The binder covers a patch of strands and loops on a DUF956 family protein from Weissella, a surface where exposed hydrophobic side chains lie among lysines and arginines. It meets this patch with its first and fourth helices and the loop leading into the fourth. All structures and outcomes here are computed predictions, and none comes from an experiment.

Target sequence: MAQETKQPELKAPANALLSPVNIQPGYLFYGTKGIEFRSNKGGYIIVPWEQVEYVSLEIILNVYYRGIIIKIKPNQKVSAGQPDMSGRTLEFVGGKPKRALPILQEHLAPDQIRHRLGVFARRKAKKS

Starting binder, 75 residues: NALHKFLLDILYVYGASSEPLKVIKRLAEKNRGKKLLSKEDAEELATAFRRMYKSGIIEEDEAEDRIKVIKMFEQ

Modelled complex:
Amino acid sequence: MAQETKQPELKAPANALLSPVNIQPGYLFYGTKGIEFRSNKGGYIIVPWEQVEYVSLEIILNVYYRGIIIKIKPNQKVSAGQPDMSGRTLEFVGGKPKRALPILQEHLAPDQIRHRLGVFARRKAKKS
Amino acid sequence: NALHKFLLDILYVYGASSEPLKVIKRLAEKNRGKKLLSKEDAEELATAFRRMYKSGIIEEDEAEDRIKVIKMFEQ
């Protein structure tokens, strides 16, 4: 495995929205074993495919894939050197979700992949 | 504001150090608070997205999708 130069199937710039005050630019890597985020500041988060409960792809105006949301299963075993991410929801802007979709489909069941419509244009009837 | 948020999302992911991203930043500020773009500003943004693709910053389909969004904001 390590000897075969494990390159990701897709590397994509992304912002991790870790909290309202903790936004980390970096890269998402979609690989054979899971999804990894590497912060430009040096931190990283690894989510093996088996730990993914579901992913949601946010689509704006039925055209633009804005980002990806990863829900992690509860009660997951913690890998050495990694924080316990069990049950968390990780939100990313960017990450090339349109390009990631076939990779997600390769590793996740259809009911683990959700599409969420954005709300940009749906507010125009609110006032008159 | 949806237009402004769309442009800011791009700047948050890619920064603003390259020339096409500086154009996007300038037009985001110029159009702060506006719901629609003039035809001229929409074309300038579309050109900036094409330059991002030509420079390898984004893929061609990513540029095309963003240009489609811009056209929906065009007056």

At the start, the binder's first helix lays A2, K5 and F6 against target F120, F6 against target Y64, and V13 and Y14 against target P13, while D9 forms a salt bridge with target R66. The fourth helix runs along target L61, V63 and Y64. Binder E59, D61 and D65 pair with target K96, R99 and K98, respectively. Each trial modifies the current lead, the best design so far, and is compared with it.

Trial 1 is D9V + M72F, and predicted affinity falls sharply. In the starting design, D9 on the first helix pairs with target R66 and rests on target V93, while M72 on the fourth lies against target L61. The variant cannot be placed reliably, so its contacts are unknown. Valine cannot make the salt bridge, which is a plausible cause, but the bulkier, stiffer phenylalanine could also contribute.

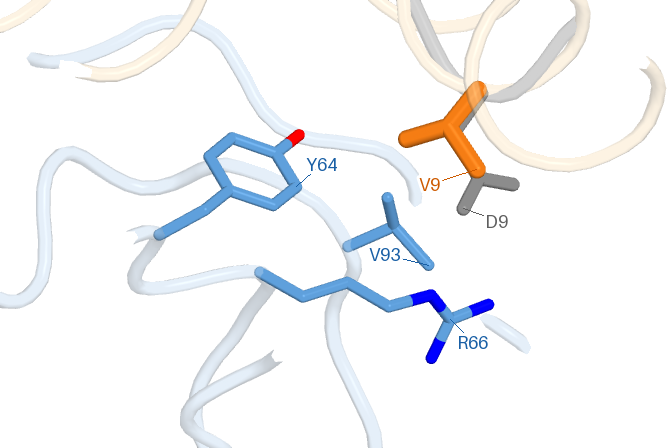
D9V overlaid on the starting pose near target Y64, R66 and V93, with the old side chain gray, the new one orange and target residues blue. In every panel, a dashed line is a polar contact in that particular model; only those that persist from model to model count as bonds in the text.

Trial 2, A2L + Y12R, gives a better predicted binder. Both positions are on the first helix. Leucine rests on target F120 as alanine did, and arginine only grazes target N15, as tyrosine did. Leucine offers more hydrophobic surface, but the unchanged contacts do not explain the gain or assign it to either replacement. This variant becomes the current lead.

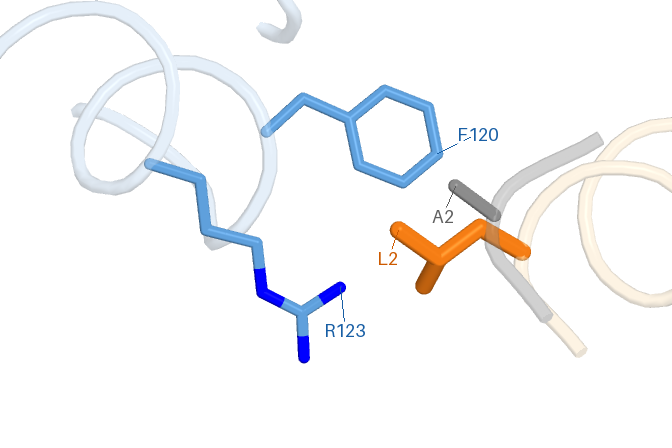
A2L beside target F120 and R123.

Trial 3 tests K5N + E59D, and predicted affinity stays about level. Binder K5 sits close to target R66, positive beside positive, whereas asparagine makes no lasting contact. In the loop, the shorter aspartate keeps glutamate's salt bridges to target K96 and R99, so either acid seems able to reach. Removing the like-charge pairing brings no evident benefit in this combination, and neither replacement is kept.

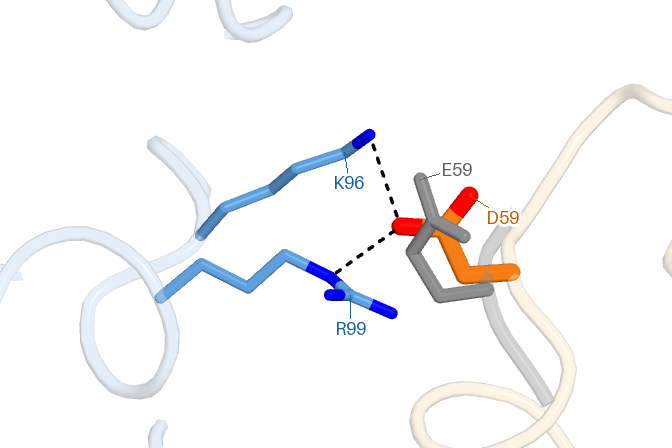
E59D with target K96 and R99.

With V13M + R66E in trial 4, the design is a poorer predicted binder. Binder V13 sits on target P13 and V93; methionine keeps P13 but trades V93 for A14 and G94. On the fourth helix, glutamate lies against target Y64 as arginine did and adds a hydrogen bond to it. Binder D9 and R12 gain contacts around target N15, while binder D65 and K68 come away from target V63. The longer methionine may seat the helices less well, though the glutamate could equally be responsible.

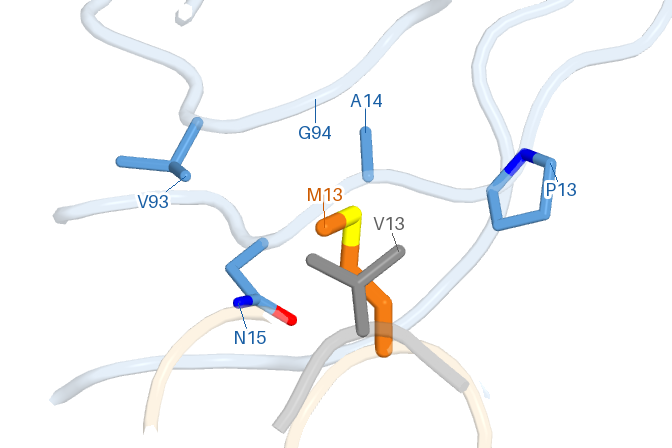
V13M among target P13, A14, N15, V93 and G94.

Trial 5 combines R12N + D65N, and predicted affinity drops a long way. In the current lead, R12 only brushes target N15, while D65 on the fourth helix touches target V63 and forms a salt bridge with target K98. No dependable pose emerges for the variant. Asparagine has nearly the shape of aspartate without its charge, so the missing salt bridge is the likelier explanation, although R12N is not ruled out.

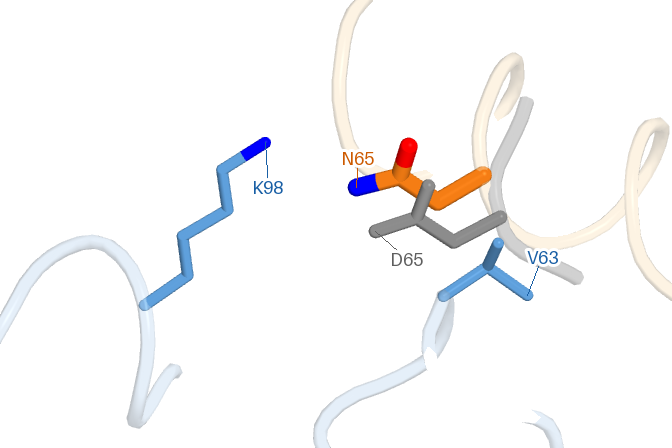
D65N next to target V63 and K98.

In trial 6, K5N + R66M, predicted affinity rises. Asparagine again removes the positive charge near target R66 and makes no steady contact itself. Methionine takes over the binder arginine's place against target Y64, where a flexible, uncharged chain should suit an aromatic ring on a basic surface. Binder L2 and F73 also gain contact with target L61, and binder V13 with target G94. Since K5N brought no gain alongside E59D, R66M looks like the main contributor, but it is never tested alone. Both replacements join the current lead.

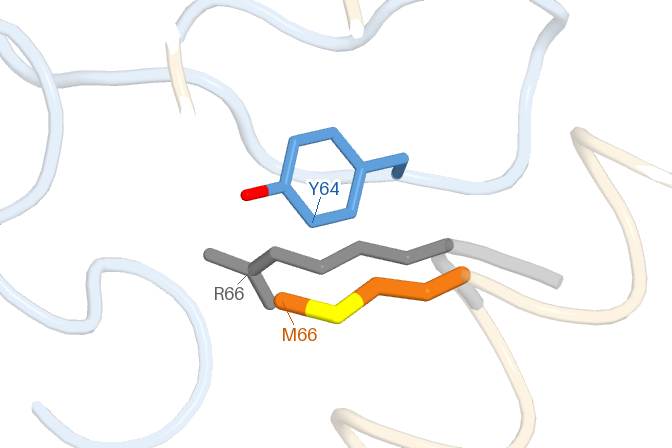
R66M against target Y64.

D61Q + F73V, in trial 7, leaves predicted affinity essentially unchanged. Both changes are on the fourth helix. Glutamine gives up the salt bridge from binder D61 to target R99 and leans on target K98 instead. Valine no longer reaches target L61 as phenylalanine did, and binder V13 loses target G94. These contacts appear dispensable, perhaps in R99's case because binder E59 can also pair with it. The current lead stays.

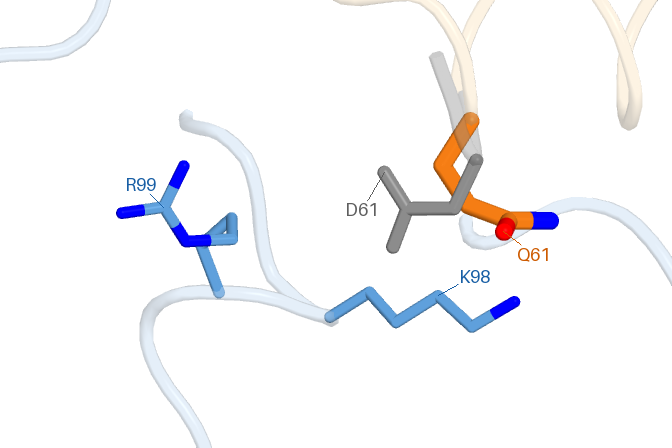
D61Q near target K98 and R99.

Trial 8 introduces R12Y + R32K, and the result is neither a better nor a poorer predicted binder. In the current lead, R12 has a backbone hydrogen bond with target N15, which the restored tyrosine only skims. Loop position 32 has no steady contact with the target as either arginine or lysine. Arginine at position 12 thus seems optional, hinting that A2L mattered more in trial 2. Neither change is carried forward.

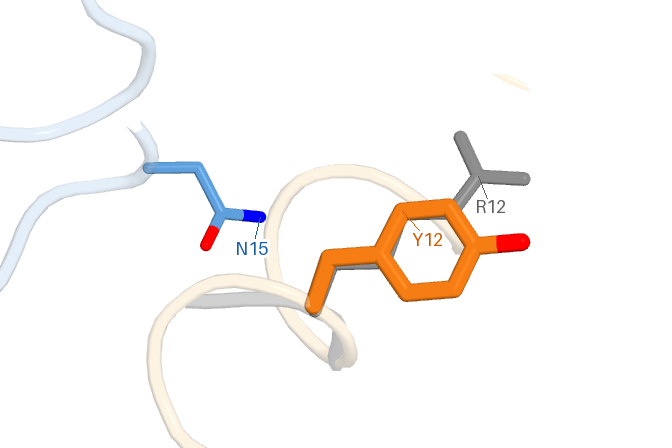
R12Y beside target N15.

For trial 9, L2I + M72Q, predicted affinity again holds steady. Binder L2 and M72 both lie against target L61, from the first and fourth helices. Isoleucine makes no persistent contact, and glutamine only lightly touches target L61 and V63. This edge of the interface apparently tolerates looser packing and a polar side chain. The current lead is retained.

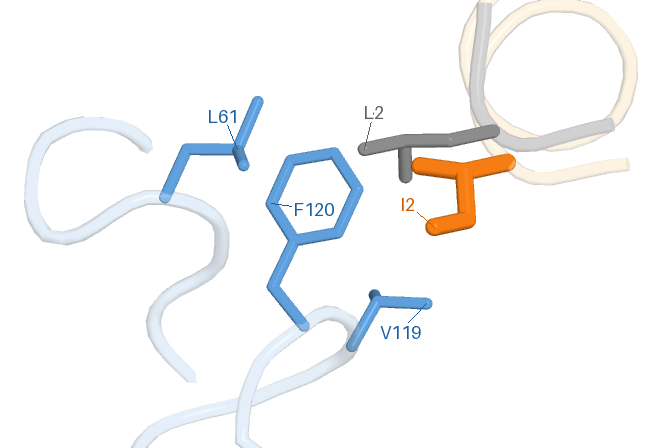
L2I with target L61, V119 and F120.

Trial 10, F6I + D61L, yields a comparable predicted binder. On the first helix, isoleucine contacts target I60 and Y64 just as phenylalanine does, suggesting that hydrophobic bulk can serve without a ring. Leucine at binder position 61 loses the salt bridge to target R99 and finds no other partner, further evidence that this acid is optional. Smaller shifts bring binder L2 onto target I60 and loosen the packing of binder V13 and E59. The pair is not adopted.

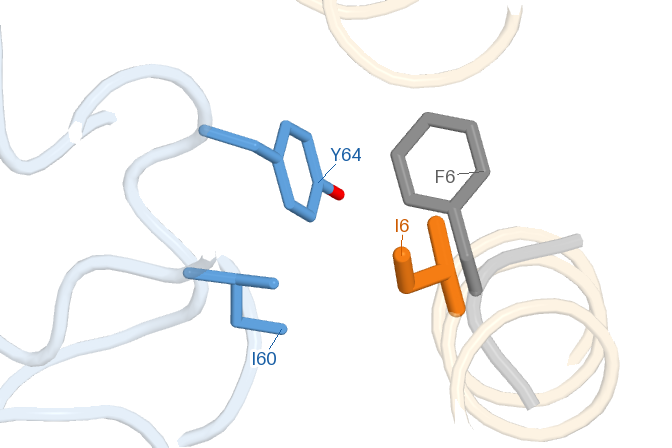
F6I against target I60 and Y64.

Trial 11 makes F6V + E62Y, and predicted affinity falls. Valine still touches target I60 and Y64. On the fourth helix, E62 lies along target K96 and forms a salt bridge with it; tyrosine instead hydrogen-bonds to target Y64 and packs against Y64 and V93. The binder shifts, pulling its D9 off target V93 and its V13 off target P13 and G94, and bringing its R12 close to the like-charged target R66. The new ring may be displacing the first helix, though the smaller valine could share the blame.

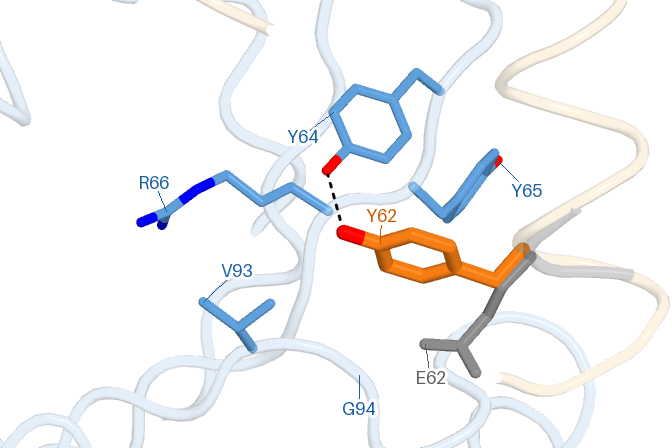
E62Y with target Y64, Y65, R66, V93 and G94, the earlier binder overlaid on the variant's pose.

Trial 12 pairs D9T + Y14R and produces a much poorer predicted binder. In the current lead, D9 contacts target R66 and V93, and Y14 rests on target P13. The variant has no trustworthy pose. Threonine removes the negative charge, as valine did in trial 1, and arginine exchanges a ring suited to proline for a positive charge facing an already basic target. Two large losses involving D9 point to its salt bridge, although each comes with a second replacement.

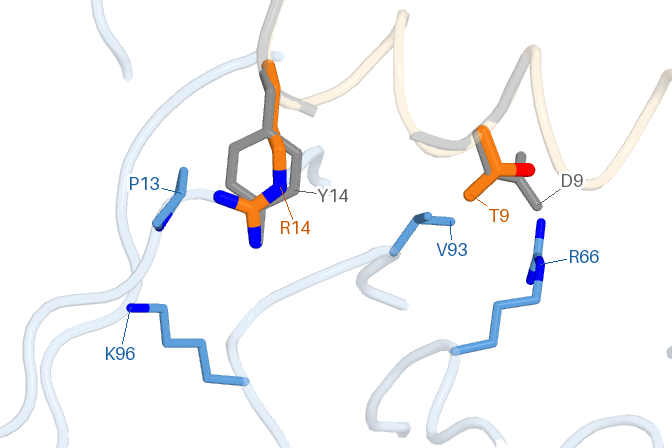
D9T + Y14R overlaid on the earlier pose, near target P13, R66, V93 and K96.

Trial 13 is M72K + F73L, and this variant is a better predicted binder. Both old side chains lie on target L61 at the end of the fourth helix. Leucine keeps that contact, while lysine touches both L61 and V63, presumably using its hydrocarbon stem and leaving its charge in solvent. Binder V13 loses target G94 and binder V69 loses target L61, so the contacts explain the gain only in part, and neither replacement can be credited alone. Both enter the current lead.

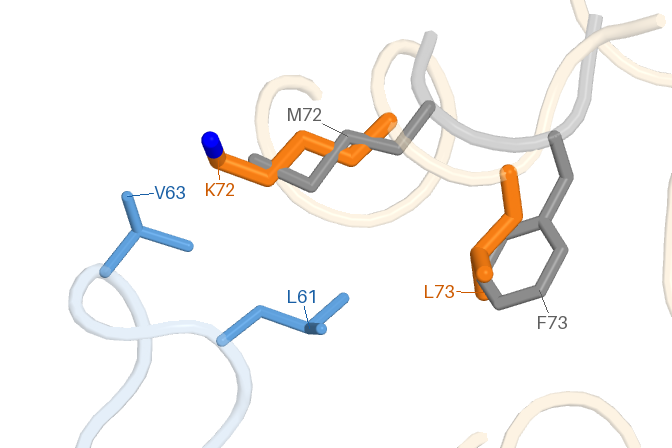
M72K + F73L against target L61 and V63.

Under R12Y + Y14N in trial 14, predicted affinity declines. Tyrosine at position 12 keeps the backbone hydrogen bond to target N15, but asparagine at 14 loses the old ring's contact with target P13. Because R12Y was tolerated in trial 8, Y14N is the probable cause. Aromatic rings stack well on proline, and a short polar side chain is a poor substitute.

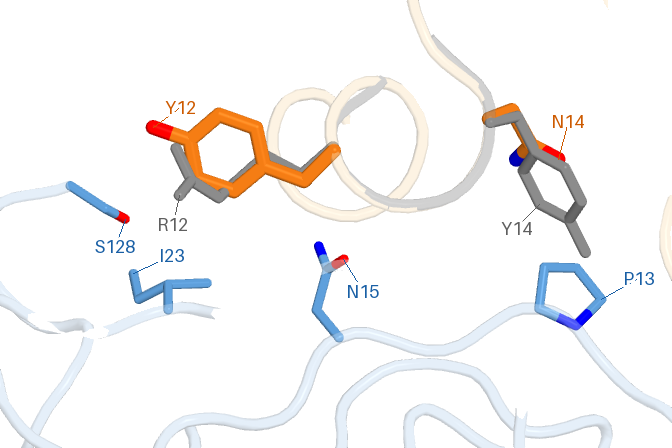
R12Y + Y14N with target P13, N15, I23 and S128.

Trial 15 brings F6Y + D65I, and predicted affinity falls steeply. Before the change, binder F6 lies on target Y64 and binder D65 pairs with target K98; afterward, the pose is too uncertain to read. As in trial 5, a large loss accompanies removal of the charge at position 65. The tyrosine may also hurt by putting a hydroxyl into a hydrophobic contact.

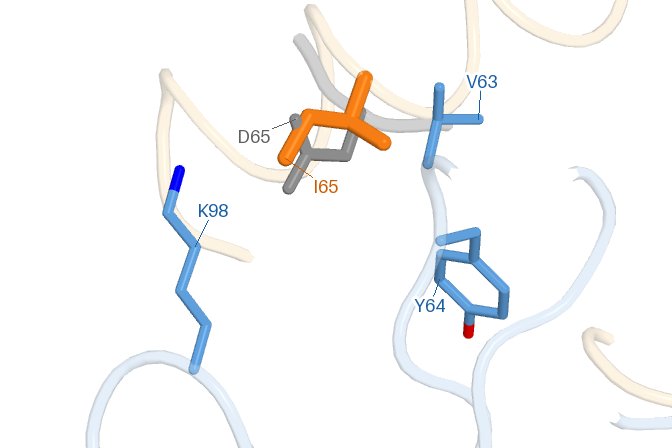
D65I near target V63, Y64 and K98.

Trial 16, E59W + E62D, is a far poorer predicted binder. Tryptophan in the loop touches target P13 and K96 but cannot replace glutamate's salt bridges to K96 and R99. The shorter aspartate at 62 leaves target K96 and merely grazes target Y65. The binder moves much as in trial 11: its D9 leaves target V93, its V13 leaves target P13, and its R12 approaches target R66. Both shifted variants lack E62, suggesting that it helps hold the binder in place, and losing the acid at 59 may add to the cost.

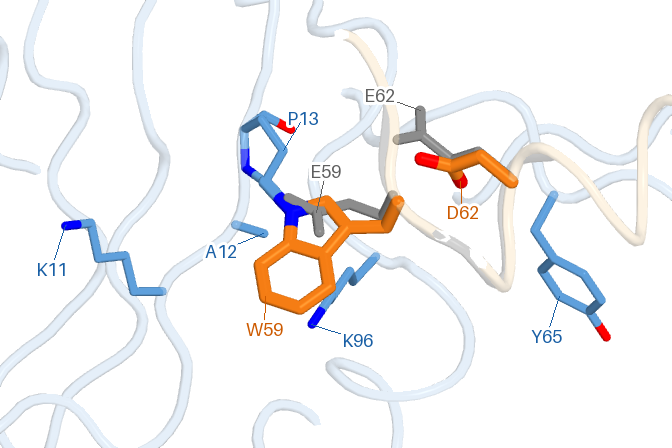
E59W + E62D with target K11, A12, P13, Y65 and K96, the earlier binder overlaid on the variant's pose.

The best design overall is the one from trial 13, carrying A2L + K5N + Y12R + R66M + M72K + F73L. It is a much better predicted binder than the starting design, and its interface is modelled with confidence.

Final binder: NLLHNFLLDILRVYGASSEPLKVIKRLAEKNRGKKLLSKEDAEELATAFRRMYKSGIIEEDEAEDMIKVIKKLEQ

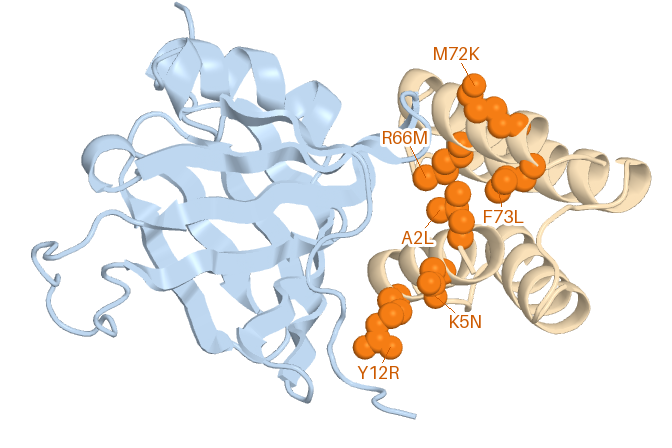
The whole final complex, with the target pale blue, the binder pale orange and side chains that differ from the start shown as orange spheres.

For this target, the predictions favor well-placed acids around a hydrophobic center, bearing in mind that every replacement was tested in a pair. The strongest cases are binder D9 facing target R66 and binder D65 facing target K98. Next come an acid at binder position 59, either glutamate or aspartate, for target K96 and R99, and glutamate at 62 alongside K96.

For packing, they favor an aromatic residue at binder position 14 on target P13, a compact valine at 13 between target P13 and V93, and phenylalanine or isoleucine at 6 with methionine at 66 against target Y64. Around target L61 and V63, leucine at binder positions 2 and 73 and lysine at 72 do well, although this edge is forgiving, as are binder positions 12 and 61. The changes to avoid, on these predictions, are neutralizing binder D9 or D65, removing the ring at 14, and putting bulky aromatics in place of the acids at 59 and 62.